Q: The target is an HTH luxR-type domain-containing protein from Desulfuromonadales.

Target sequence: MSVNLVIFGRTYLFAEGLARLLSDSVNYQIVGIACDDDDMKALLRKNNIDIVVTDHPECCSLLEAVLGTGHPKILLLSDNDKNPLLYDELKEMISKGLAGIMPKMGDSQLLKKAILKLQSGEFWIDHKTIGSILTNFNQEQKKISLTKKEKEILKYVCSGESNKSIAEKLFISEQTVKSHCNHLFKKFGVPNRMKLAIIAAKFTATSTHKSNLSTNGQLQ

Starting nanobody, numbered sequentially along the chain: QVKLQESGGGLVQPGESLTLSCAVSVRSFILLDFGWYRQAPGKQREMVASITLNGITNYLDSVKGRFTVSRDNTKNTVKLQMNSLKPEDTAIYYCNAESLLVREAGDYWGQGTQVTVSS

Here is the predicted structure of the unmutated complex.
Amino acid sequence: MSVNLVIFGRTYLFAEGLARLLSDSVNYQIVGIACDDDDMKALLRKNNIDIVVTDHPECCSLLEAVLGTGHPKILLLSDNDKNPLLYDELKEMISKGLAGIMPKMGDSQLLKKAILKLQSGEFWIDHKTIGSILTNFNQEQKKISLTKKEKEILKYVCSGESNKSIAEKLFISEQTVKSHCNHLFKKFGVPNRMKLAIIAAKFTATSTHKSNLSTNGQLQ
Amino acid sequence: QVKLQESGGGLVQPGESLTLSCAVSVRSFILLDFGWYRQAPGKQREMVASITLNGITNYLDSVKGRFTVSRDNTKNTVKLQMNSLKPEDTAIYYCNAESLLVREAGDYWGQGTQVTVSS
């Protein structure tokens, strides 16, 4: 079965190069090339598209905005060596339909393999790119600096304590507890208390894993 | 700008073969899909064959097995091999190109070449 591809490139030269590289197979066909958002929107309205190959990191947001959650699968070619993706950025892209990511540097056989994997419904990420993302994730975890008060509050939040209970235990006002929780939401990039507890369990587990592999508590 | 020049038409007997060629002249590199169309006197223009950049072909049912479209991306030429020609194949044959670049959407057409198959 032939797969309909669109190339959404930042420059025409790059997009033309990709099209030439991808022209030697009948397993997929290039049905359009766009280099800006308006042209991409026009392609989306006129064509039945299975896969978008792009070096535009905003492609996932664009396709979601135009087509919703049933949009084409997206393969992102990334300059990860120069502009490393953060773990949270990758997570957001996956939630918006990213189906694969690989280096922009051209191993054409790897690119063709990735397209076939996306066609089969698999997620594709090359080993170099995942290694870089995991390294960045570990560095981001190390950069979260908590005050003593924030650590105490985080401990009680993970235990399921109410703000009132925390305030009583720490001899501070409930309003002060709310303020500290809001700062914790910002530091961890989470929207609410439930998400804070989930992320904090991962943060605590990551630190414990580094120092002692055999000691794990159950966290909530 | 894309310019298309057809050649290879002529007068032939039924059952004979012709090869049409379309030379494609471009100022800058443009990725194109190609088609051959024909128009007989008093008839609507119809697509006869098409070929994509990836080499995927389509044919009008009445010419399947007799006509073969091909492209040479290094010489920028498109060919239509026409075998077992019939009087009903008599028409002006046009080369058509369509750009894959959305900003340059639109069709490019050659001047046409006459194919006449004696009755």

All structures here are predicted, and every verdict on binding is computed from their interfaces rather than measured.

Is the interaction likely to be reinforced by tyrosine in place of the binder's Leu101 and lysine in place of Arg103?

A: No, it is likely much undermined, and the starting design remains the baseline. In CDR3, Leu101 rests against the target's Tyr12 and Ile33, while Arg103 forms salt bridges with the target's Asp36 and Asp39. The mutant has no reliable pose. Lysine keeps the charge, so tyrosine's bulk is a suspect, though neither mutation is isolated.

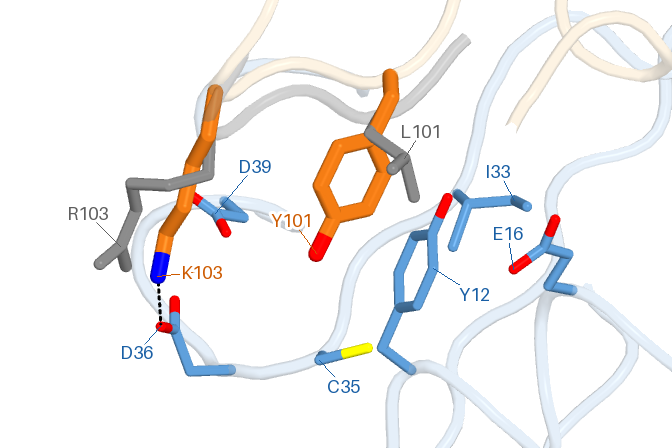
Tyr101 and Lys103 near the target's Tyr12, Ile33, Asp36 and Asp39, with old side chains gray, new ones orange and target residues blue. The close-ups each come from a single predicted structure, whose polar contacts are dashed; the description keeps to bonds found in a majority of the models.

Q: Could valine in place of Phe29, tyrosine in place of Leu100 and glycine in place of Arg103 weaken the interaction?

A: Yes, they likely weaken it greatly. Phe29, in CDR1, has no steady contact, but Leu100 lies against the target's Val31 and Ile33 and hydrogen-bonds to Ile33, backbone to backbone. A ring might crowd that pairing, and glycine cannot form salt bridges. The mutant cannot be placed with confidence.

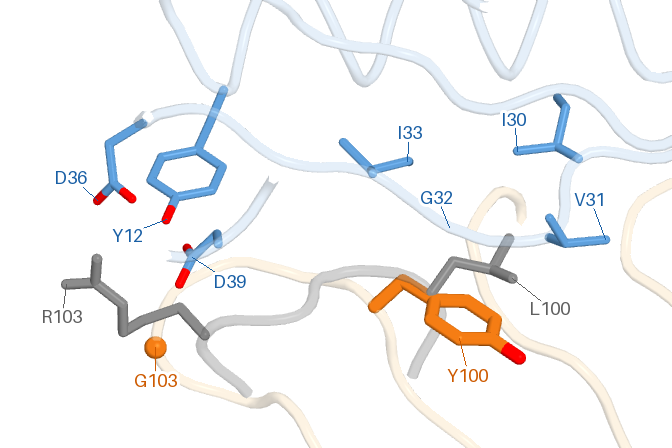
Tyr100 and Gly103, overlaid on the baseline pose, near the target's Val31, Ile33, Asp36 and Asp39.

Q: Do methionine in place of Thr52 and tyrosine in place of Leu53 weaken binding?

A: No, predicted binding looks about the same, so the baseline stays. In CDR2, Met52 only grazes the target's Gln29, as threonine does. Tyr53 keeps leucine's contacts with the target's Ser23 and Ile30, adds Gln29 and hydrogen-bonds to the Ile30 backbone. The binder's Leu101 also reaches the target's Glu16. However, the binder's Asn54 loses its bonds to the target's Leu22 and Ile30, and Ile56 leaves Gln29. Gains and losses seem to cancel.

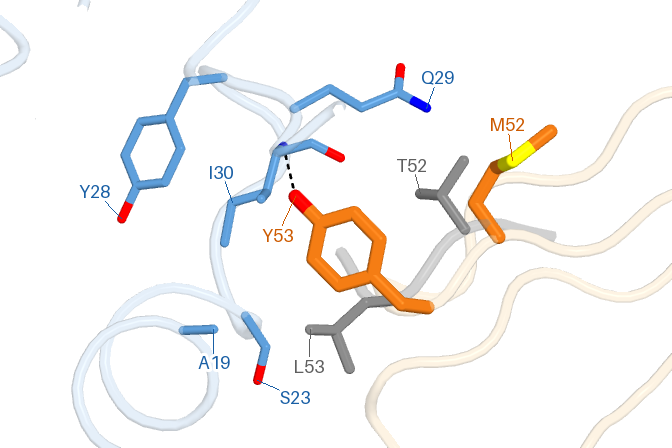
Met52 and Tyr53 beside the target's Ser23, Gln29 and Ile30.

Q: Do isoleucine in place of Phe29, methionine in place of Asn54 and tyrosine in place of Leu100 make this a weaker binder?

A: Yes, a far weaker one is predicted, with no trustworthy pose. The binder's Asn54 hydrogen-bonds to the target's backbone at Leu22, Ser25, Tyr28 and Ile30. Its small amide can both donate and accept hydrogen bonds, a role methionine cannot fill. That loss is a plausible cause, but Ile29 and Tyr100 could contribute.

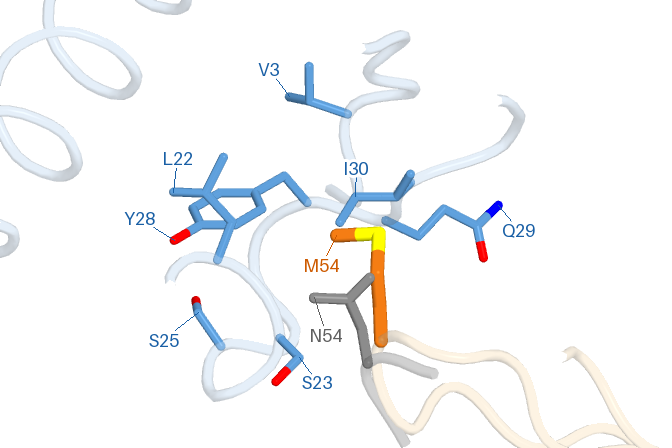
Met54, overlaid on the baseline pose, among the target's Leu22, Ser25, Tyr28 and Ile30.

Q: What do tryptophan in place of Leu31 and histidine in place of Asn54 do to affinity?

A: They reduce predicted affinity sharply. Leu31, in CDR1, sits against the target's Glu16 and Ile33, where tryptophan may be too large. Histidine is polar, but its ring probably cannot reproduce asparagine's bonding geometry. With no dependable pose, both explanations remain inferences.

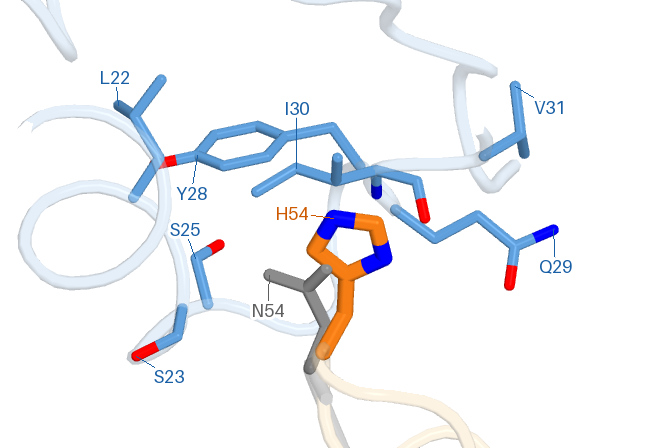
His54, overlaid on the baseline pose, among the target's Leu22, Ser25, Tyr28 and Ile30.

Q: Is the interaction likely to be reinforced by asparagine in place of Phe29 and threonine in place of Arg103?

A: No, it is likely badly undermined, and the binder's position becomes uncertain. Threonine is short and neutral, so it cannot replace the salt bridges to the target's Asp36 and Asp39. Although Phe29 lacks a steady contact, removing its ring might also disturb the shape of CDR1.

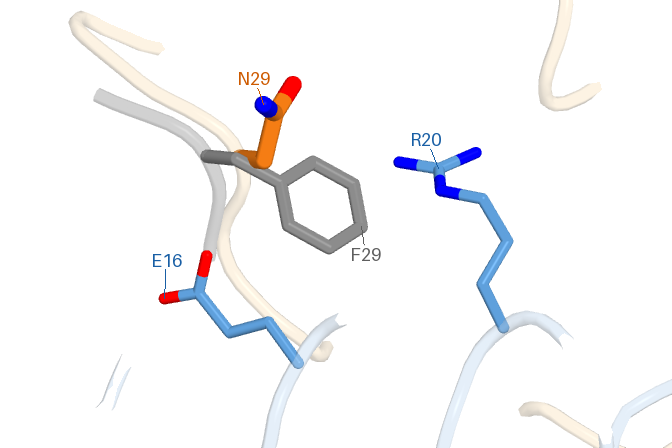
Asn29, overlaid on the baseline pose, near the target's Glu16 and Arg20.

Q: Could asparagine in place of Ser99, tyrosine in place of Leu101 and lysine in place of Arg103 weaken the interaction?

A: Yes, they likely weaken it severely. This repeats the earlier pair and adds a mutation at Ser99, which has no consistent hold on the target. Again no convincing pose emerges, so Asn99 does not offset whatever the pair disrupts around the target's Tyr12, Ile33 and aspartates.

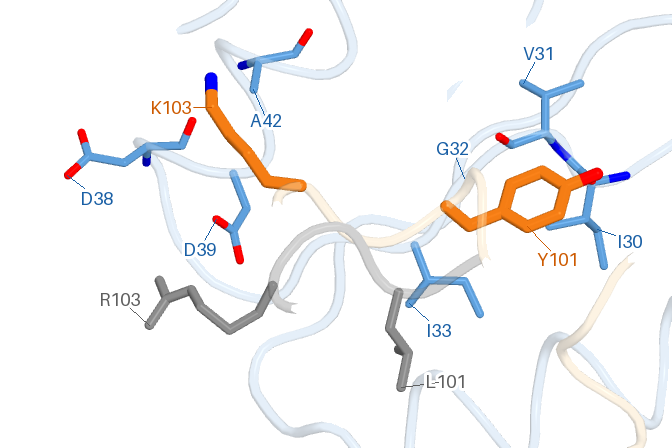
Tyr101 and Lys103, overlaid on the baseline pose, with the target's Val31, Ile33, Asp38 and Asp39.

Q: Do methionine in place of Phe29, phenylalanine in place of Leu53 and threonine in place of Asn54 weaken binding?

A: Yes, predicted binding drops steeply, leaving no credible pose. A ring at the binder's position 53 is tolerated in the Tyr53 design, so suspicion falls more on Thr54, whose short, branched side chain probably cannot span asparagine's backbone partners. Met29 is not cleared either.

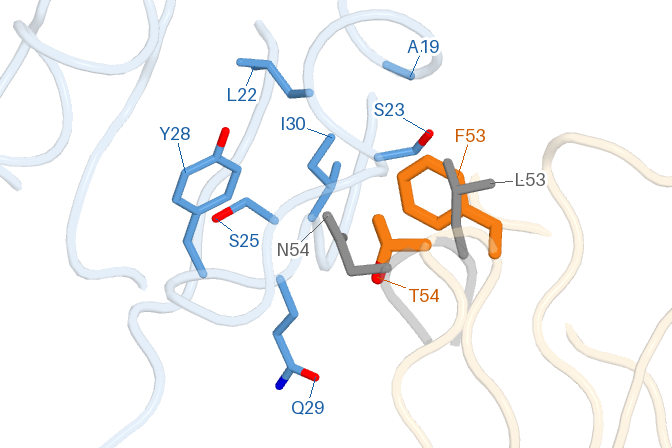
Phe53 and Thr54 near the target's Leu22, Ser23, Ser25, Tyr28 and Ile30.

Q: Do tryptophan in place of Leu31, leucine in place of Ile56 and lysine in place of Leu101 make this a weaker binder?

A: Yes, much weaker in the prediction, which settles on no pose. Ile56 touches the target's Val26 and Gln29, and leucine is a mild substitute. Leu31 and Leu101 both cover the target's Ile33, and a bulky ring and a charge may suit that nonpolar spot poorly.

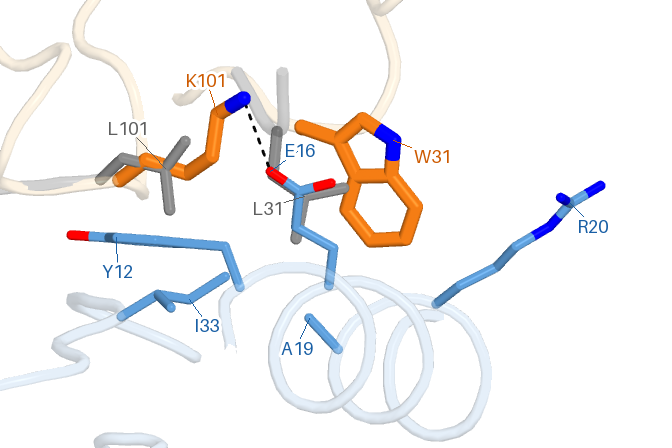
Trp31 and Lys101 near the target's Tyr12, Glu16, Arg20 and Ile33.

Q: What do isoleucine in place of Leu31 and lysine in place of Arg103 do to affinity?

A: They raise predicted affinity, and this design becomes the baseline. Ile31 keeps the target's Ile33 but lets go of Glu16. Lys103 retains both salt bridges and adds contact with the target's Tyr12, whose ring suits lysine's hydrocarbon stem. The credit cannot be divided, but lysine is evidently acceptable, which points to Tyr101 as the earlier problem.

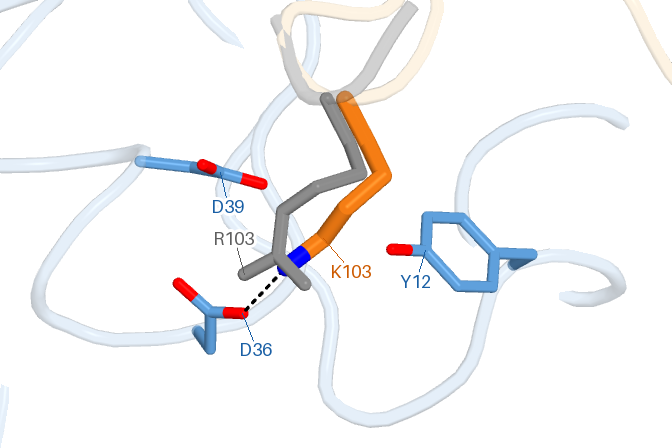
Lys103 with the target's Tyr12, Asp36 and Asp39.

Q: Is the interaction likely to be reinforced by tyrosine in place of Ile31, threonine in place of Asn54 and arginine in place of Lys103?

A: No, it is likely heavily undermined, with no reliable placement. Arginine is compatible with the starting pose, so the likelier causes are a large ring beside the target's Ile33 and the loss of Asn54's backbone bonds.

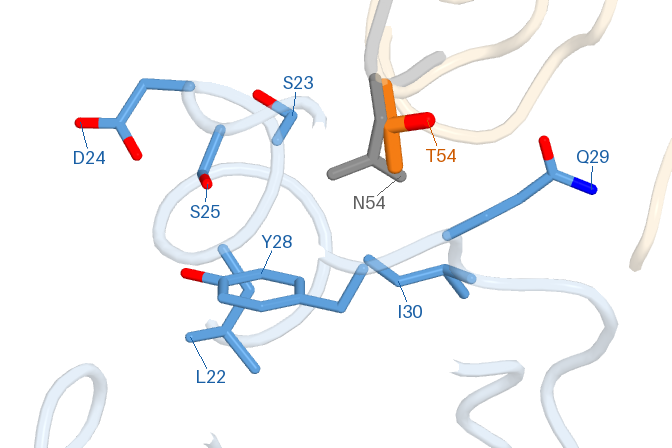
Thr54, overlaid on the baseline pose, among the target's Leu22, Ser25, Tyr28 and Ile30.

Q: Could aspartate in place of Ser28, leucine in place of the binder's Ile30 and tyrosine in place of Gly55 weaken the interaction?

A: Yes, they likely weaken it, so the baseline stands. Asp28 loses serine's faint contact with the target's Glu16, perhaps through charge repulsion. Leu30 still brushes the target's Arg20 but no longer Glu16, and Tyr55 skims the target's Ser23, where glycine has no steady contact. Such marginal contacts do not clearly explain the decline.

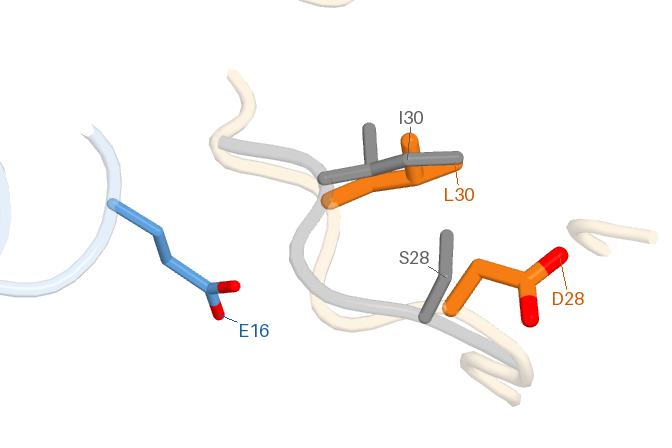
Asp28 and Leu30 near the target's Glu16.

Q: Do proline in place of Ile31, leucine in place of Ile56 and alanine in place of Val102 weaken binding?

A: No, they strengthen predicted binding, and all three enter the baseline. Pro31 keeps the target's Ile33, and Leu56 keeps Gln29 but loses Val26. Like valine, Ala102 pairs with the Ile33 backbone and touches the target's Asp39 and Leu43. The binder's Thr52 gains a hydrogen bond to Gln29 and Leu101 reaches Glu16, while Leu100 loses its side-chain contact with Ile33 and Lys103 loses both salt bridges. Proline may stiffen CDR1, but these mixed contacts do not settle the cause.

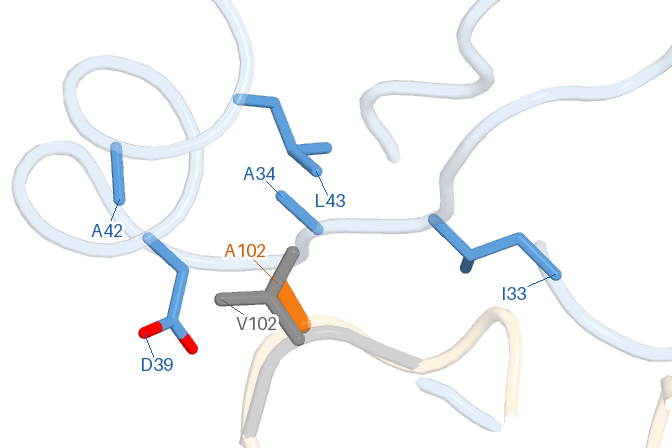
Ala102 beside the target's Ile33, Asp39 and Leu43.

Q: Do tyrosine in place of Phe29, asparagine in place of Leu101 and methionine in place of Ala102 make this a weaker binder?

A: Not weaker; it is predicted to be stronger and becomes the baseline. Phe29 by now leans on the target's Arg20, and Tyr29 adds Glu16. Asn101 still touches the target's Tyr12 and Ile33 but turns leucine's contact with Glu16 into a hydrogen bond, a good match of amide and carboxylate. Met102 keeps alanine's contacts and may fill more space by Leu43. Leu100 loses touch with the target's Ile30. No single mutation can claim the gain.

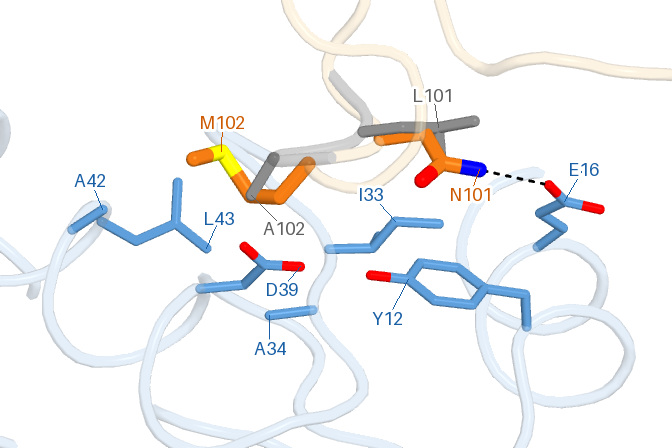
Asn101 and Met102 with the target's Tyr12, Glu16, Ile33, Asp39 and Leu43.

Q: What do phenylalanine in place of Leu100 and histidine in place of Lys103 do to affinity?

A: They reduce predicted affinity drastically, and the pose becomes unreliable. Leu100 meets the target's Val31 and pairs with the Ile33 backbone, where a ring may again be awkward. Lys103 lies along the target's Tyr12 and bonds to it through its own backbone; histidine is shorter and mostly uncharged.

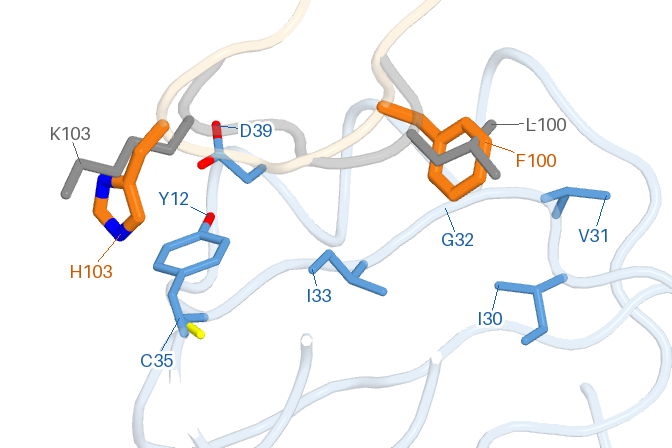
Phe100 and His103, overlaid on the baseline pose, near the target's Tyr12, Val31, Ile33 and Asp39.

Q: Is the interaction likely to be reinforced by threonine in place of Leu56, isoleucine in place of Leu100 and serine in place of Met102?

A: No, it is likely greatly undermined, with no believable pose. Thr56 offers less surface to the target's Gln29, and isoleucine branches close to the backbone that pairs with Ile33. Since alanine is accepted at 102, serine's polarity beside the target's Leu43 is more suspect than its size.

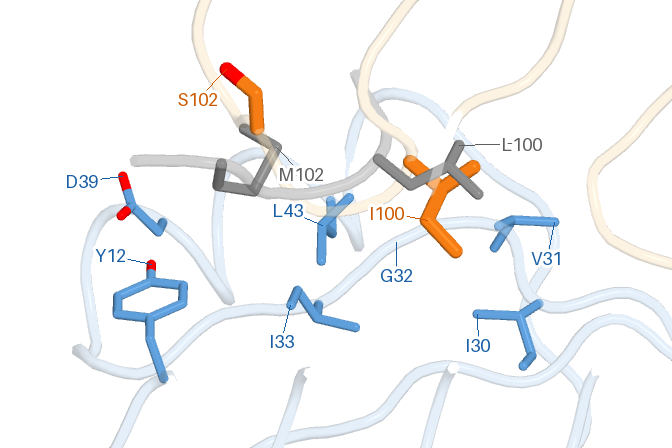
Ile100 and Ser102, overlaid on the baseline pose, near the target's Val31, Ile33, Asp39 and Leu43.

Q: Which design is best overall?

A: The one carrying Tyr29, Pro31, Leu56, Asn101, Met102 and Lys103. It is predicted to bind far better than the start, with moderate confidence in its interface.

Its sequence: QVKLQESGGGLVQPGESLTLSCAVSVRSYIPLDFGWYRQAPGKQREMVASITLNGLTNYLDSVKGRFTVSRDNTKNTVKLQMNSLKPEDTAIYYCNAESLNMKEAGDYWGQGTQVTVSS

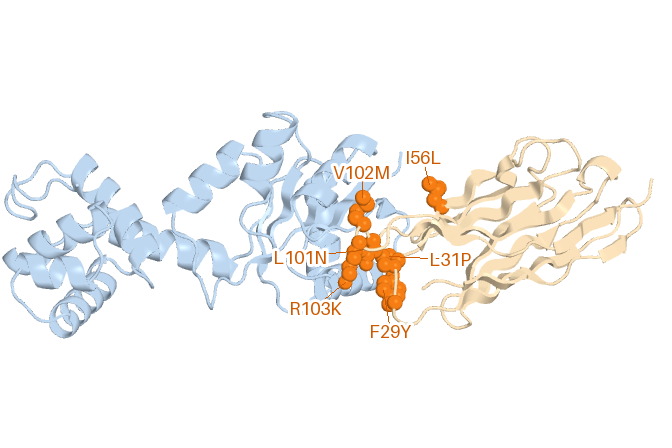
The final complex, with the target pale blue, the binder pale orange and side chains that differ from the start as orange spheres.

Q: What does this target want from a binder?

A: The predictions favor two anchors: Asn54 bonding to the target's backbone at Leu22, Ser25, Tyr28 and Ile30, and the backbones of Leu100 and residue 102 pairing with the target's Ile33.

Around these, they favor a compact nonpolar residue at binder position 31 against Ile33, an aromatic at 29 by Glu16 and Arg20, asparagine at 101 for Glu16, a nonpolar residue at 102 by Leu43, and lysine at 103 along Tyr12, even without its salt bridges. Thr52, Leu53 and Leu56 cover the target's Ser23, Gln29 and Ile30.

They disfavor replacing Asn54 or Leu100, large rings at 31 or 101, nonaromatic residues at 29 and neutral ones at 103. Because the mutations come in groups, these warnings describe recurring patterns rather than isolated effects.